Review of a nanobody design series

The target is the translation elongation factor EFTu/EF1A C-terminal domain-containing protein from Bacteroidota.

Target sequence: MNSDFLIVKAKFTLYPTDEGGRKTPIVSGYRPDHVFEYKENSDDLIMAYVGDVNFEGQESLSPGESVMATIRFLRHGDIERFMQIGRVWWIHEARNRIGEAEIITI

Starting nanobody, numbered sequentially like the target: QVQLQESGGGLVEAGGSLRLSCLGSGLILRFVSVGWFRQAPGKEREFVASIRTNLSNTNYADSVKGRFTISRDNAKNTVYLQMSSLKPEDTAVYYCAGKRFLEYSVWGQGTQVTVSS

Modelled complex:
């Protein structure tokens, strides 16, 4: 029935390096921190979720680029409450917000 | 979902100062950048300044460097443009805009700044 994963198709975007993004490209299978909520009026995240990001039609993604991706989230915590088409969330490496994503298909 | 509202425009004499505010109805911090743009009558909208919402990085158009300062107050969900040493050529409607997915895509209604000589 349900797997150990929640799977979505999303538009995945890395910020340009000069806007605080990464300095180097990533490759398919990338496993950032996924952040859906922050504490009110702050940059303090509430929880980071785990999921690998698998690009469609390409192996790498450079800062300042977008790609359609399949993302496999581990079923953990209340992650299901964010699973809506159009939901936007943020991509982190530790405290550094380096990108954003939007659910296209569930 | 996020709407932006500018305020603080008005009439000011050359050499004067004004402070513009850009208030978000939602989490302005979630834009990668917030920018100020301006449009004078008969001209194209032009970039003025921008600030990254989770970093301290700022950018300015050459025409305003040293005279304008962009800043943010996350607790008030507000971005400011402090304008000093104003010149008649600074007369324009000033817009704030939020950058998402590599584009400035959410725009305020604008506030008029008029600098008399």
């Amino acid at each position: 029935m349900n797997s150990d994963f929640l799977i979505v198709k999303a538009k995945f975007t890395l910020y340009p390096t000069d806007e605080g993004g990464r300095k180097t490209p990533i490759v398919s299978g990338y496993r950032p921190d996924h952040v859906f909520e922050y504490k009110e009026n702050s940059d303090d995240l509430i929880m980071a979720y785990v999921g690998d990001v698998n690009f469609e039609g390409q192996e790498s993604l450079s800062p300042g680029e977008s790609v359609m991706a399949t993302i496999r989230f581990l079923r953990h915590g209340d992650i299901e409450r964010f699973m809506q088409i159009g939901r936007v969330w943020w991509i982190h490496e530790a405290r550094n917000r380096i990108g954003e994503a939007e659910i296209i298909t569930i | 979902q996020v709407q932006l509202q500018e305020s603080g425009g008005g009439l000011v004499e050359a050499g004067g100062s004004l402070r513009l505010s850009c208030l978000g109805s939602g989490l302005i911090l979630r834009f990668v950048s917030v920018g100020w743009f301006r449009q004078a009558p008969g001209k194209e909208r032009e970039f003025v300044a921008s600030i990254r919402t989770n970093l301290s990085n700022t950018n300015y158009a050459d025409s305003v460097k040293g005279r304008f300062t962009i800043s943010r107050d996350n607790a008030k969900n507000t971005v400011y443009l402090q304008m000093s040493s104003l010149k008649p050529e600074d007369t324009a409607v000033y817009y704030c805009a939020g950058k998402r997915f590599l584009e400035y895509s959410v725009w305020g209604q604008g506030t008029q700044v008029t600098v008399s000589s």

All structures and binding effects here are computed rather than measured, and may be mistaken.

The first mutant carries p.Tyr104Trp, at a CDR3 position with no stable hold on the target. It scores above the starting design and becomes the template. Trp104 makes no lasting contact either, so the contacts leave the gain unexplained.

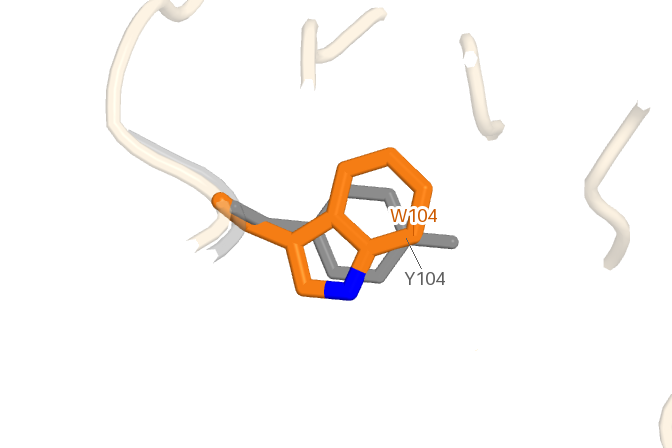
Close-up of p.Tyr104Trp, with the old side chain gray and the new one orange; target residues, blue in these views, are too distant to be drawn. Only one of the repeated predictions is pictured each time, with dashes for its possible hydrogen bonds; the discussion ignores those that don't recur across predictions.

In CDR1, p.Val32Tyr replaces a valine that rests against target Tyr15. The mutation is predicted to impair binding and is dropped. Tyr32 loses that contact and only grazes target Glu100, suggesting that the ring is too large for the space valine fills.

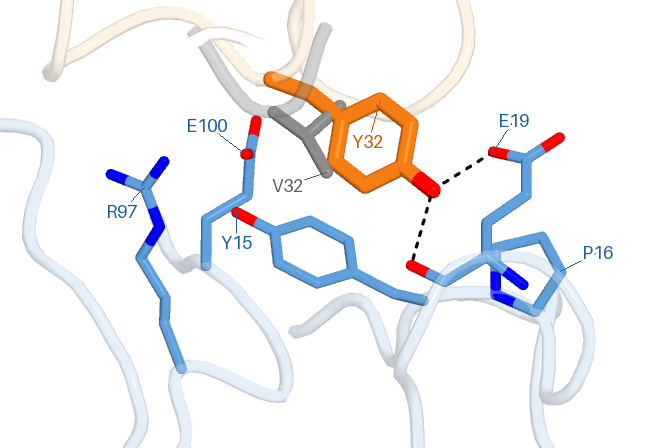
The p.Val32Tyr site with target Tyr15, Pro16, Glu19, Arg97 and Glu100.

Next comes p.Leu29Arg + p.Arg30Ser + p.Arg52Leu + p.Asn54Met. Leu29 lies against target Ser42, and its backbone bonds to Arg97. Arg30 engages target Tyr38, Ser42, Asp43 and Trp90, but sits near the like charge of Arg97. In CDR2, Arg52 packs against target Glu19 and bonds to its backbone, while Asn54 brushes Asp43 and Arg97. The modelled interface improves, and all four mutations enter the template.

Arg29 now forms a salt bridge with target Asp43 and hydrogen bonds to the Lys39 and Ser42 backbone. Ser30 keeps the contact with target Trp90, Leu52 leans on Glu19, and Met54 settles against Asp43 and Arg97. Shifting the arginine plausibly relieves repulsion while still satisfying the acidic loop, though no single mutation can be credited.

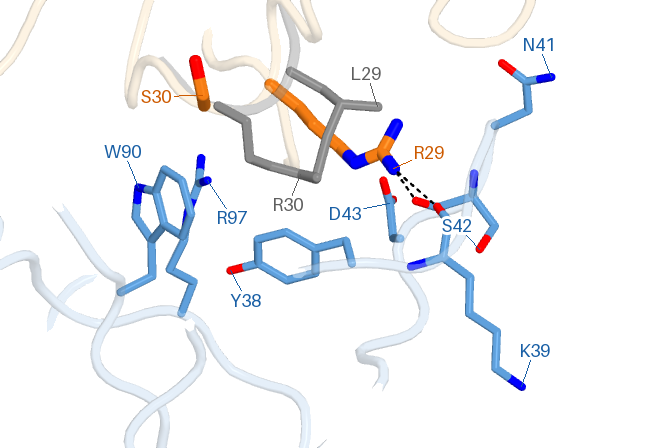
The p.Leu29Arg + p.Arg30Ser sites with target Tyr38, Lys39, Ser42, Asp43, Trp90 and Arg97.

The CDR3 mutation p.Phe101Lys removes a ring that contacts target Lys11, Val88, Glu100, Ala101 and Glu102, at a position whose backbone bonds to Glu100. This mutant scores far below the template, and no reliable binding pose emerges. Despite the nearby glutamates, a positive charge may be unwelcome beside target Lys11 and the nonpolar Val88.

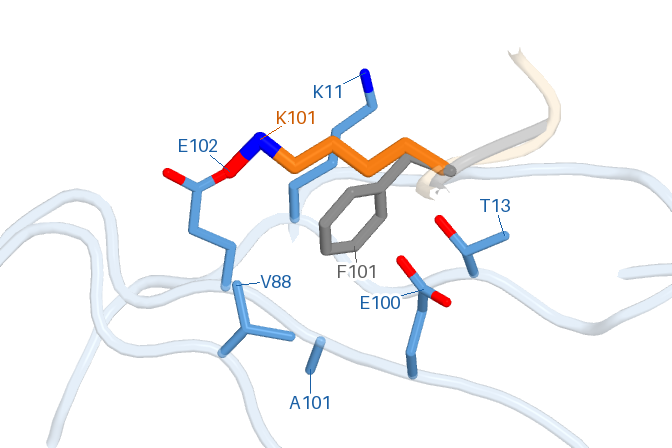
The p.Phe101Lys site with target Lys11, Thr13, Val88, Glu100 and Glu102.

With p.Met54Val + p.Leu102Phe, the changes fall on the methionine against target Asp43 and Arg97 and the CDR3 leucine against target Thr13, Pro16 and Gly64. The pair underperforms in silico. Phe102 keeps the same partners, whereas Val54 trades target Asp43 for Tyr15 and Gly20. Binder Leu27 and Leu55 gain contacts, but Arg29 loses its bond to target Lys39. The loops appear to settle less favorably, and either mutation could be responsible.

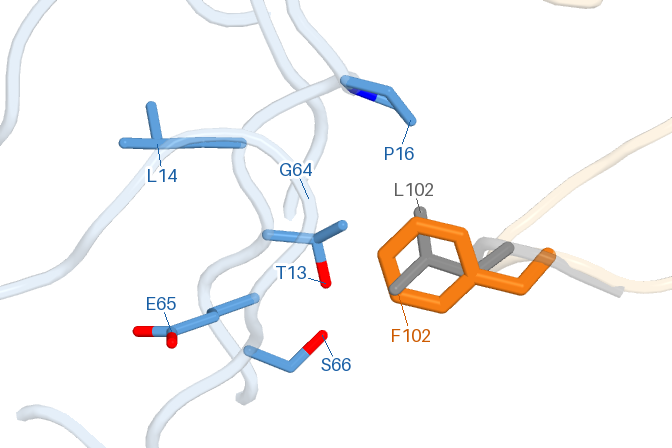
The p.Leu102Phe site with target Thr13, Pro16, Gly64 and Glu65.

A small amide replaces the ring spanning target Lys11, Val88 and Glu100 to Glu102 in p.Phe101Asn. The modelled interface deteriorates. Asn101 keeps the backbone bond and the contact with target Lys11 and adds a hydrogen bond to Thr13, while binder Arg100 gains a salt bridge to target Glu100. These polar gains apparently do not repay the lost packing and the cost of stripping water from an amide.

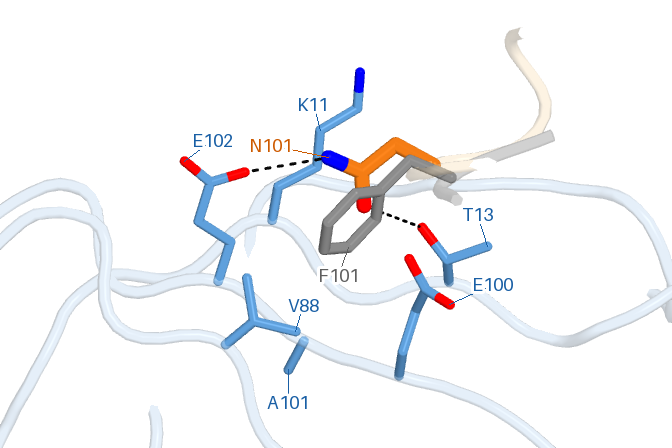
The p.Phe101Asn site with target Lys11, Thr13, Val88 and Glu100.

The combination p.Ser30Pro + p.Thr53Asp + p.Phe101Met + p.Leu102Ile touches all three loops. Ser30 makes a backbone bond to target Trp90, Thr53 bonds to Arg97, and Phe101 and Leu102 cover the surface around target Val88 and Thr13. The mutant is predicted to impair binding severely, and its placement is uncertain. Proline restricts the backbone and lacks an amide hydrogen, which could disturb CDR1, but the other changes are not cleared.

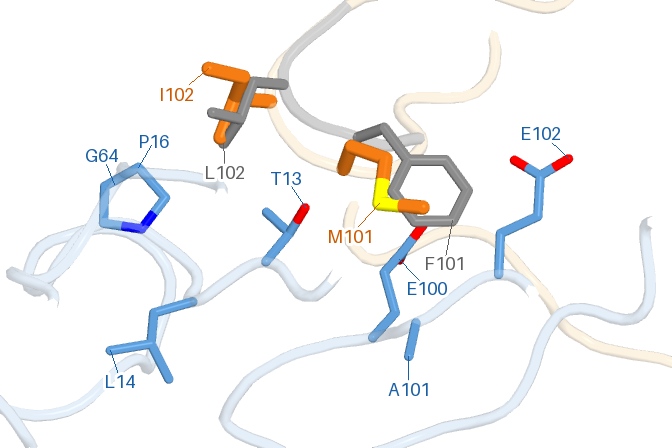
The p.Phe101Met + p.Leu102Ile sites with target Thr13, Pro16, Gly64 and Glu100.

On its own, p.Leu102Gln puts a polar group where leucine meets target Thr13, Pro16 and Gly64. It scores below the template. Gln102 bonds to the backbone of target Gly64 but leaves Thr13, and binder Met54 and Phe101 lose contact with target Asp43 and Lys11, respectively. A close nonpolar fit seems to be worth more here than an added hydrogen bond.

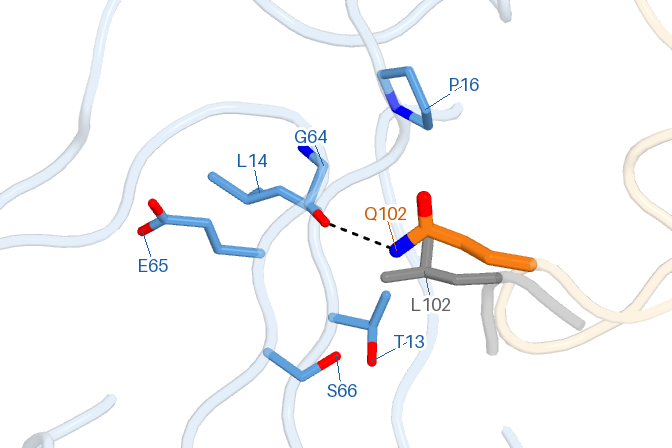
The p.Leu102Gln site with target Thr13, Pro16, Gly64 and Ser66.

In p.Arg29Ser + p.Phe31Leu + p.Leu52Arg + p.Met54Gly, the outgoing Arg29 holds the target loop from Lys39 to Asp43. Phe31 makes a backbone bond to target Arg97, Leu52 touches Glu19, and Met54 touches Asp43 and Arg97. The mutant underperforms badly in silico and cannot be placed with confidence. Shortening both residues that reach target Asp43 is a possible cause, though nothing isolates it.

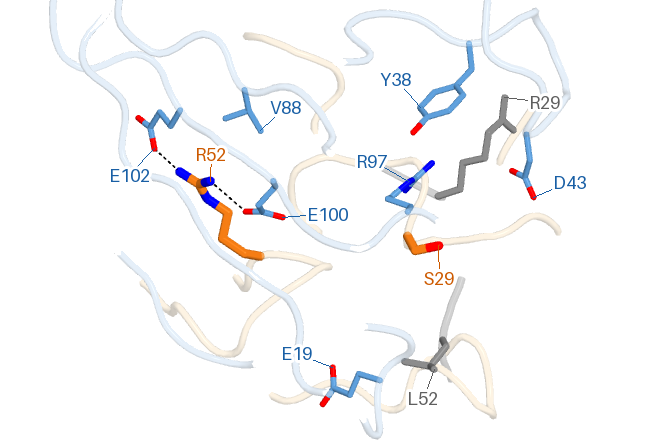
The p.Arg29Ser + p.Leu52Arg sites with target Glu19, Tyr38, Asp43 and Arg97.

The mutation p.Phe101Ile swaps the ring lying across target Lys11, Val88 and Glu100 to Glu102 for a branched aliphatic group. It is predicted to impair binding. Ile101 keeps the backbone bond and still touches target Lys11, Glu100 and Glu102, but not Val88 or Ala101. Hydrophobicity alone seems insufficient, and branching next to the backbone may fit poorly.

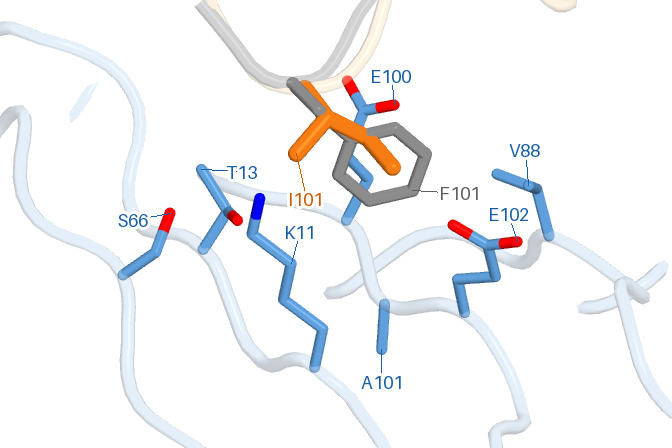
The p.Phe101Ile site with target Lys11, Thr13, Val88, Glu100 and Ala101.

Another mutant, p.Ser33Asn + p.Phe101Ala, changes a CDR1 serine with no persistent contact together with that same ring. It outperforms the template in silico and replaces it. Asn33 gains a hydrogen bond to target Glu19, while Ala101 sits against target Thr13 and Glu100 and preserves the backbone bond. The ring is therefore dispensable in this setting. Alanine may let the loop sit closer, or Asn33 may more than offset a loss; neither is tested alone.

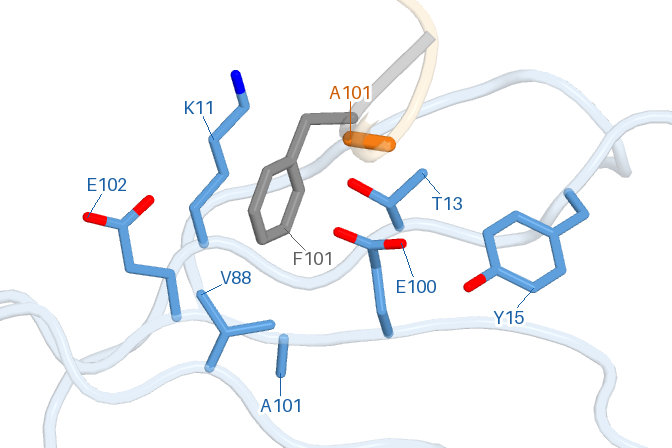
The p.Phe101Ala site with target Thr13, Tyr15, Val88 and Glu100.

Two side chains shrink in p.Phe31Ala + p.Leu55Val. Phe31 meets the target only through its backbone bond to Arg97, and Leu55 just skims target Glu19 and Gly20. The modelled interface deteriorates sharply. Ala31 keeps the bond, Val55 has no stable contact, and binder Arg100 gains a salt bridge to target Glu102. However, Arg29 and Asn33 lose their bonds to target Lys39 and Glu19. With both losses in CDR1, the Phe31 ring may be supporting that loop from within, although Leu55 could also matter.

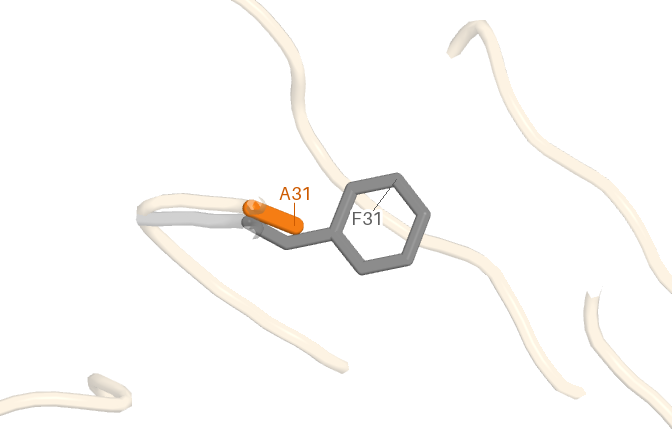
The p.Phe31Ala site, with no target residue near enough to be drawn.

The set p.Val32Met + p.Leu52Ser + p.Leu55Tyr + p.Leu102Tyr alters Val32 on target Tyr15, Leu52 on Glu19, Leu55 near Gly20, and Leu102 on Thr13, Pro16, Gly64 and now Glu65. It falls far below the template in score, without a dependable pose. Crowding is plausible, since larger residues at 32 and 102 also appear in earlier unfavorable mutants, but the effects cannot be separated.

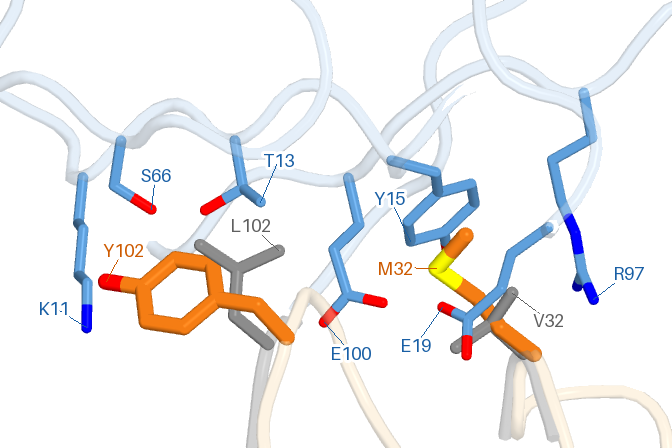
The p.Val32Met + p.Leu102Tyr sites laid onto the template's pose, with target Thr13, Tyr15, Glu19 and Ser66.

In CDR3, p.Arg100Lys + p.Leu102Glu replaces the arginine lying against target Val88 and Glu100 and the leucine beside target Pro16 and Glu65. A large impairment of binding is predicted, and the model finds no convincing arrangement. Glu102 of the binder would bring a negative charge to a leucine site next to target Glu65, and lysine may not reproduce arginine's flat contact surface.

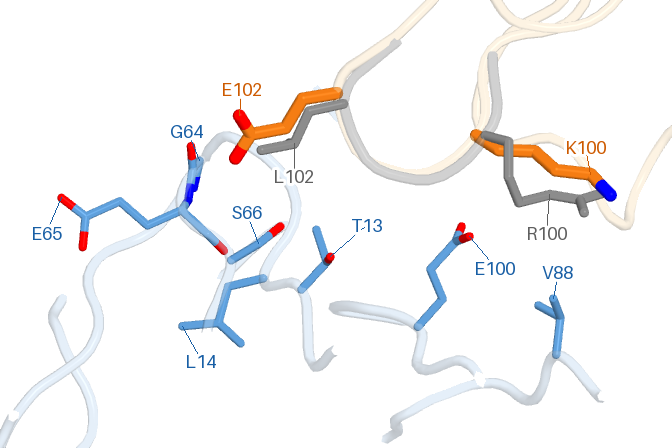
The p.Arg100Lys + p.Leu102Glu sites laid onto the template's pose, with target Thr13, Gly64, Glu65, Val88 and Glu100.

The single mutation p.Arg100Asp reverses the charge of the residue touching target Val88 and Glu100. The mutant scores well below the template and has no trustworthy pose. Aspartate is probably too short to cover Val88 and repelled by the target's glutamate.

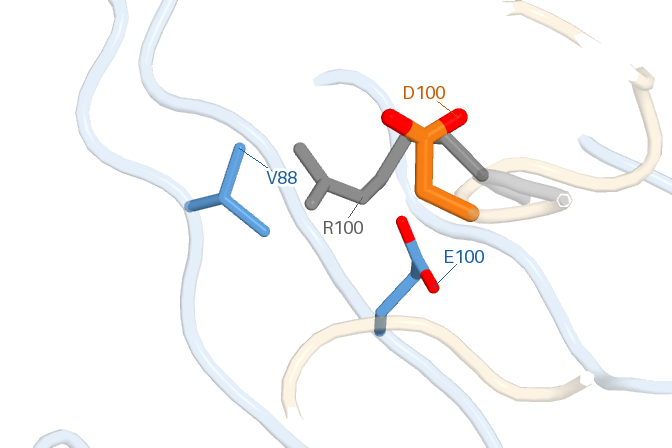
The p.Arg100Asp site laid onto the template's pose, with target Val88 and Glu100.

For p.Arg29Gly + p.Ser30Arg + p.Leu52Phe + p.Leu102Asn, the existing contacts are Arg29 with target Lys39, Ser42 and Arg97, Ser30 with Trp90, Leu52 with Glu19, and Leu102 with the Thr13 and Pro16 patch. The mutant strongly underperforms in silico, leaving its position unresolved. It could restore the repulsion between binder Arg30 and target Arg97, and it makes position 102 polar again; either might contribute.

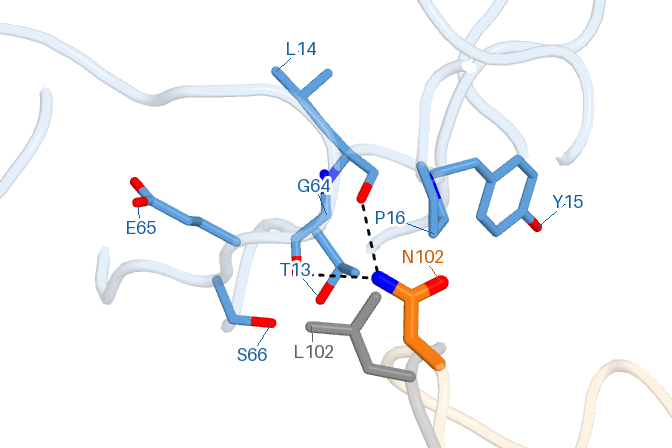
The p.Leu102Asn site with target Thr13, Tyr15, Pro16, Gly64 and Glu65.

Tyrosines replace two small residues in p.Ser30Tyr + p.Ala101Tyr, the serine against target Trp90 and the alanine against target Thr13 and Glu100. The modelled interface deteriorates greatly. Tyr30 only brushes target Trp90, Arg97 and Glu100. Tyr101 keeps the backbone bond, touches target Lys11 and bonds to Glu102, but leaves Thr13. Because earlier templates accommodate a ring at 101, Tyr30 is a reasonable suspect, though unproven.

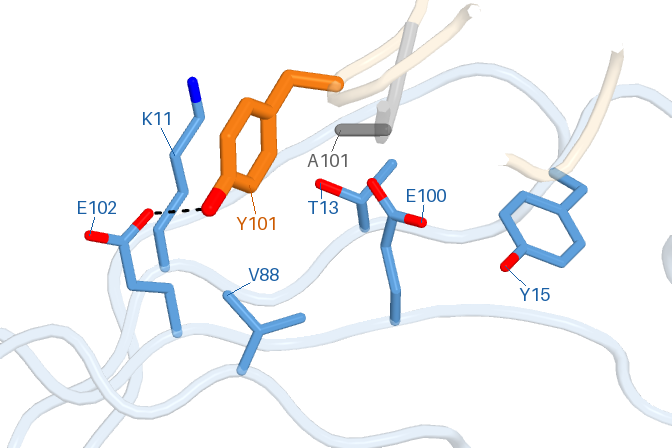
The p.Ala101Tyr site with target Lys11, Thr13, Glu100 and Glu102.

The mutant p.Arg29Gln + p.Ser30Ala + p.Leu52Phe + p.Arg100Lys changes the residues that meet, in order, the target's Lys39 and Ser42 backbone, Trp90, Glu19, and Val88 with Glu100. It is predicted to impair binding heavily and yields no credible pose. Losing both arginines may remove contacts that glutamine and lysine cannot match, but the cause remains open.

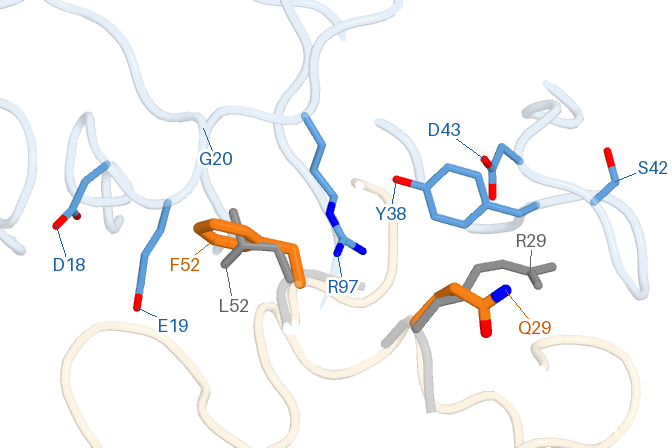
The p.Arg29Gln + p.Leu52Phe sites laid onto the template's pose, with target Glu19, Tyr38, Ser42, Asp43 and Arg97.

The best design is thus p.Leu29Arg + p.Arg30Ser + p.Ser33Asn + p.Arg52Leu + p.Asn54Met + p.Phe101Ala + p.Tyr104Trp. It scores far above the starting nanobody, and its interface is modelled with confidence.

Final sequence: QVQLQESGGGLVEAGGSLRLSCLGSGLIRSFVNVGWFRQAPGKEREFVASILTMLSNTNYADSVKGRFTISRDNAKNTVYLQMSSLKPEDTAVYYCAGKRALEWSVWGQGTQVTVSS

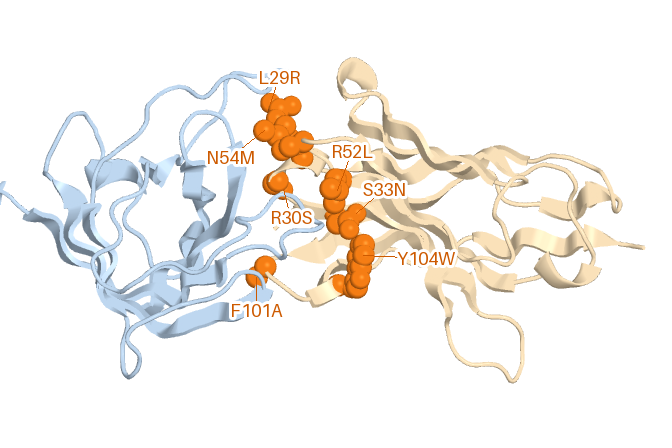
The final complex, with the target pale blue, the binder pale orange and side chains that differ from the start as orange spheres.

Against this target, the predictions favor a CDR1 with Arg29 bonding to the target's Lys39 and Ser42 backbone, a small Ser30 against Trp90 and a compact Val32 against Tyr15, with the Phe31 ring retained. Target Arg97 is held by the backbone of binder residues 29 and 31, a hydrogen bond from Thr53 and packing from Met54. Target Glu19 takes a hydrogen bond from Asn33, a salt bridge from Lys99 and nonpolar contact from Leu52.

In CDR3, they favor Arg100 across target Val88 and Glu100, a backbone bond from position 101 to target Glu100, and Leu102 on the patch formed by target Thr13, Pro16, Gly64 and Glu65. Alanine suits position 101 when paired with Asn33, and Trp104 helps without a lasting contact. Single mutations argue against tyrosine at 32, aspartate at 100, lysine, asparagine or isoleucine at 101, and glutamine at 102. Bulk at 30, loss of Arg29 and trimming of Phe31 also look unfavorable, though that evidence comes only from combined mutations.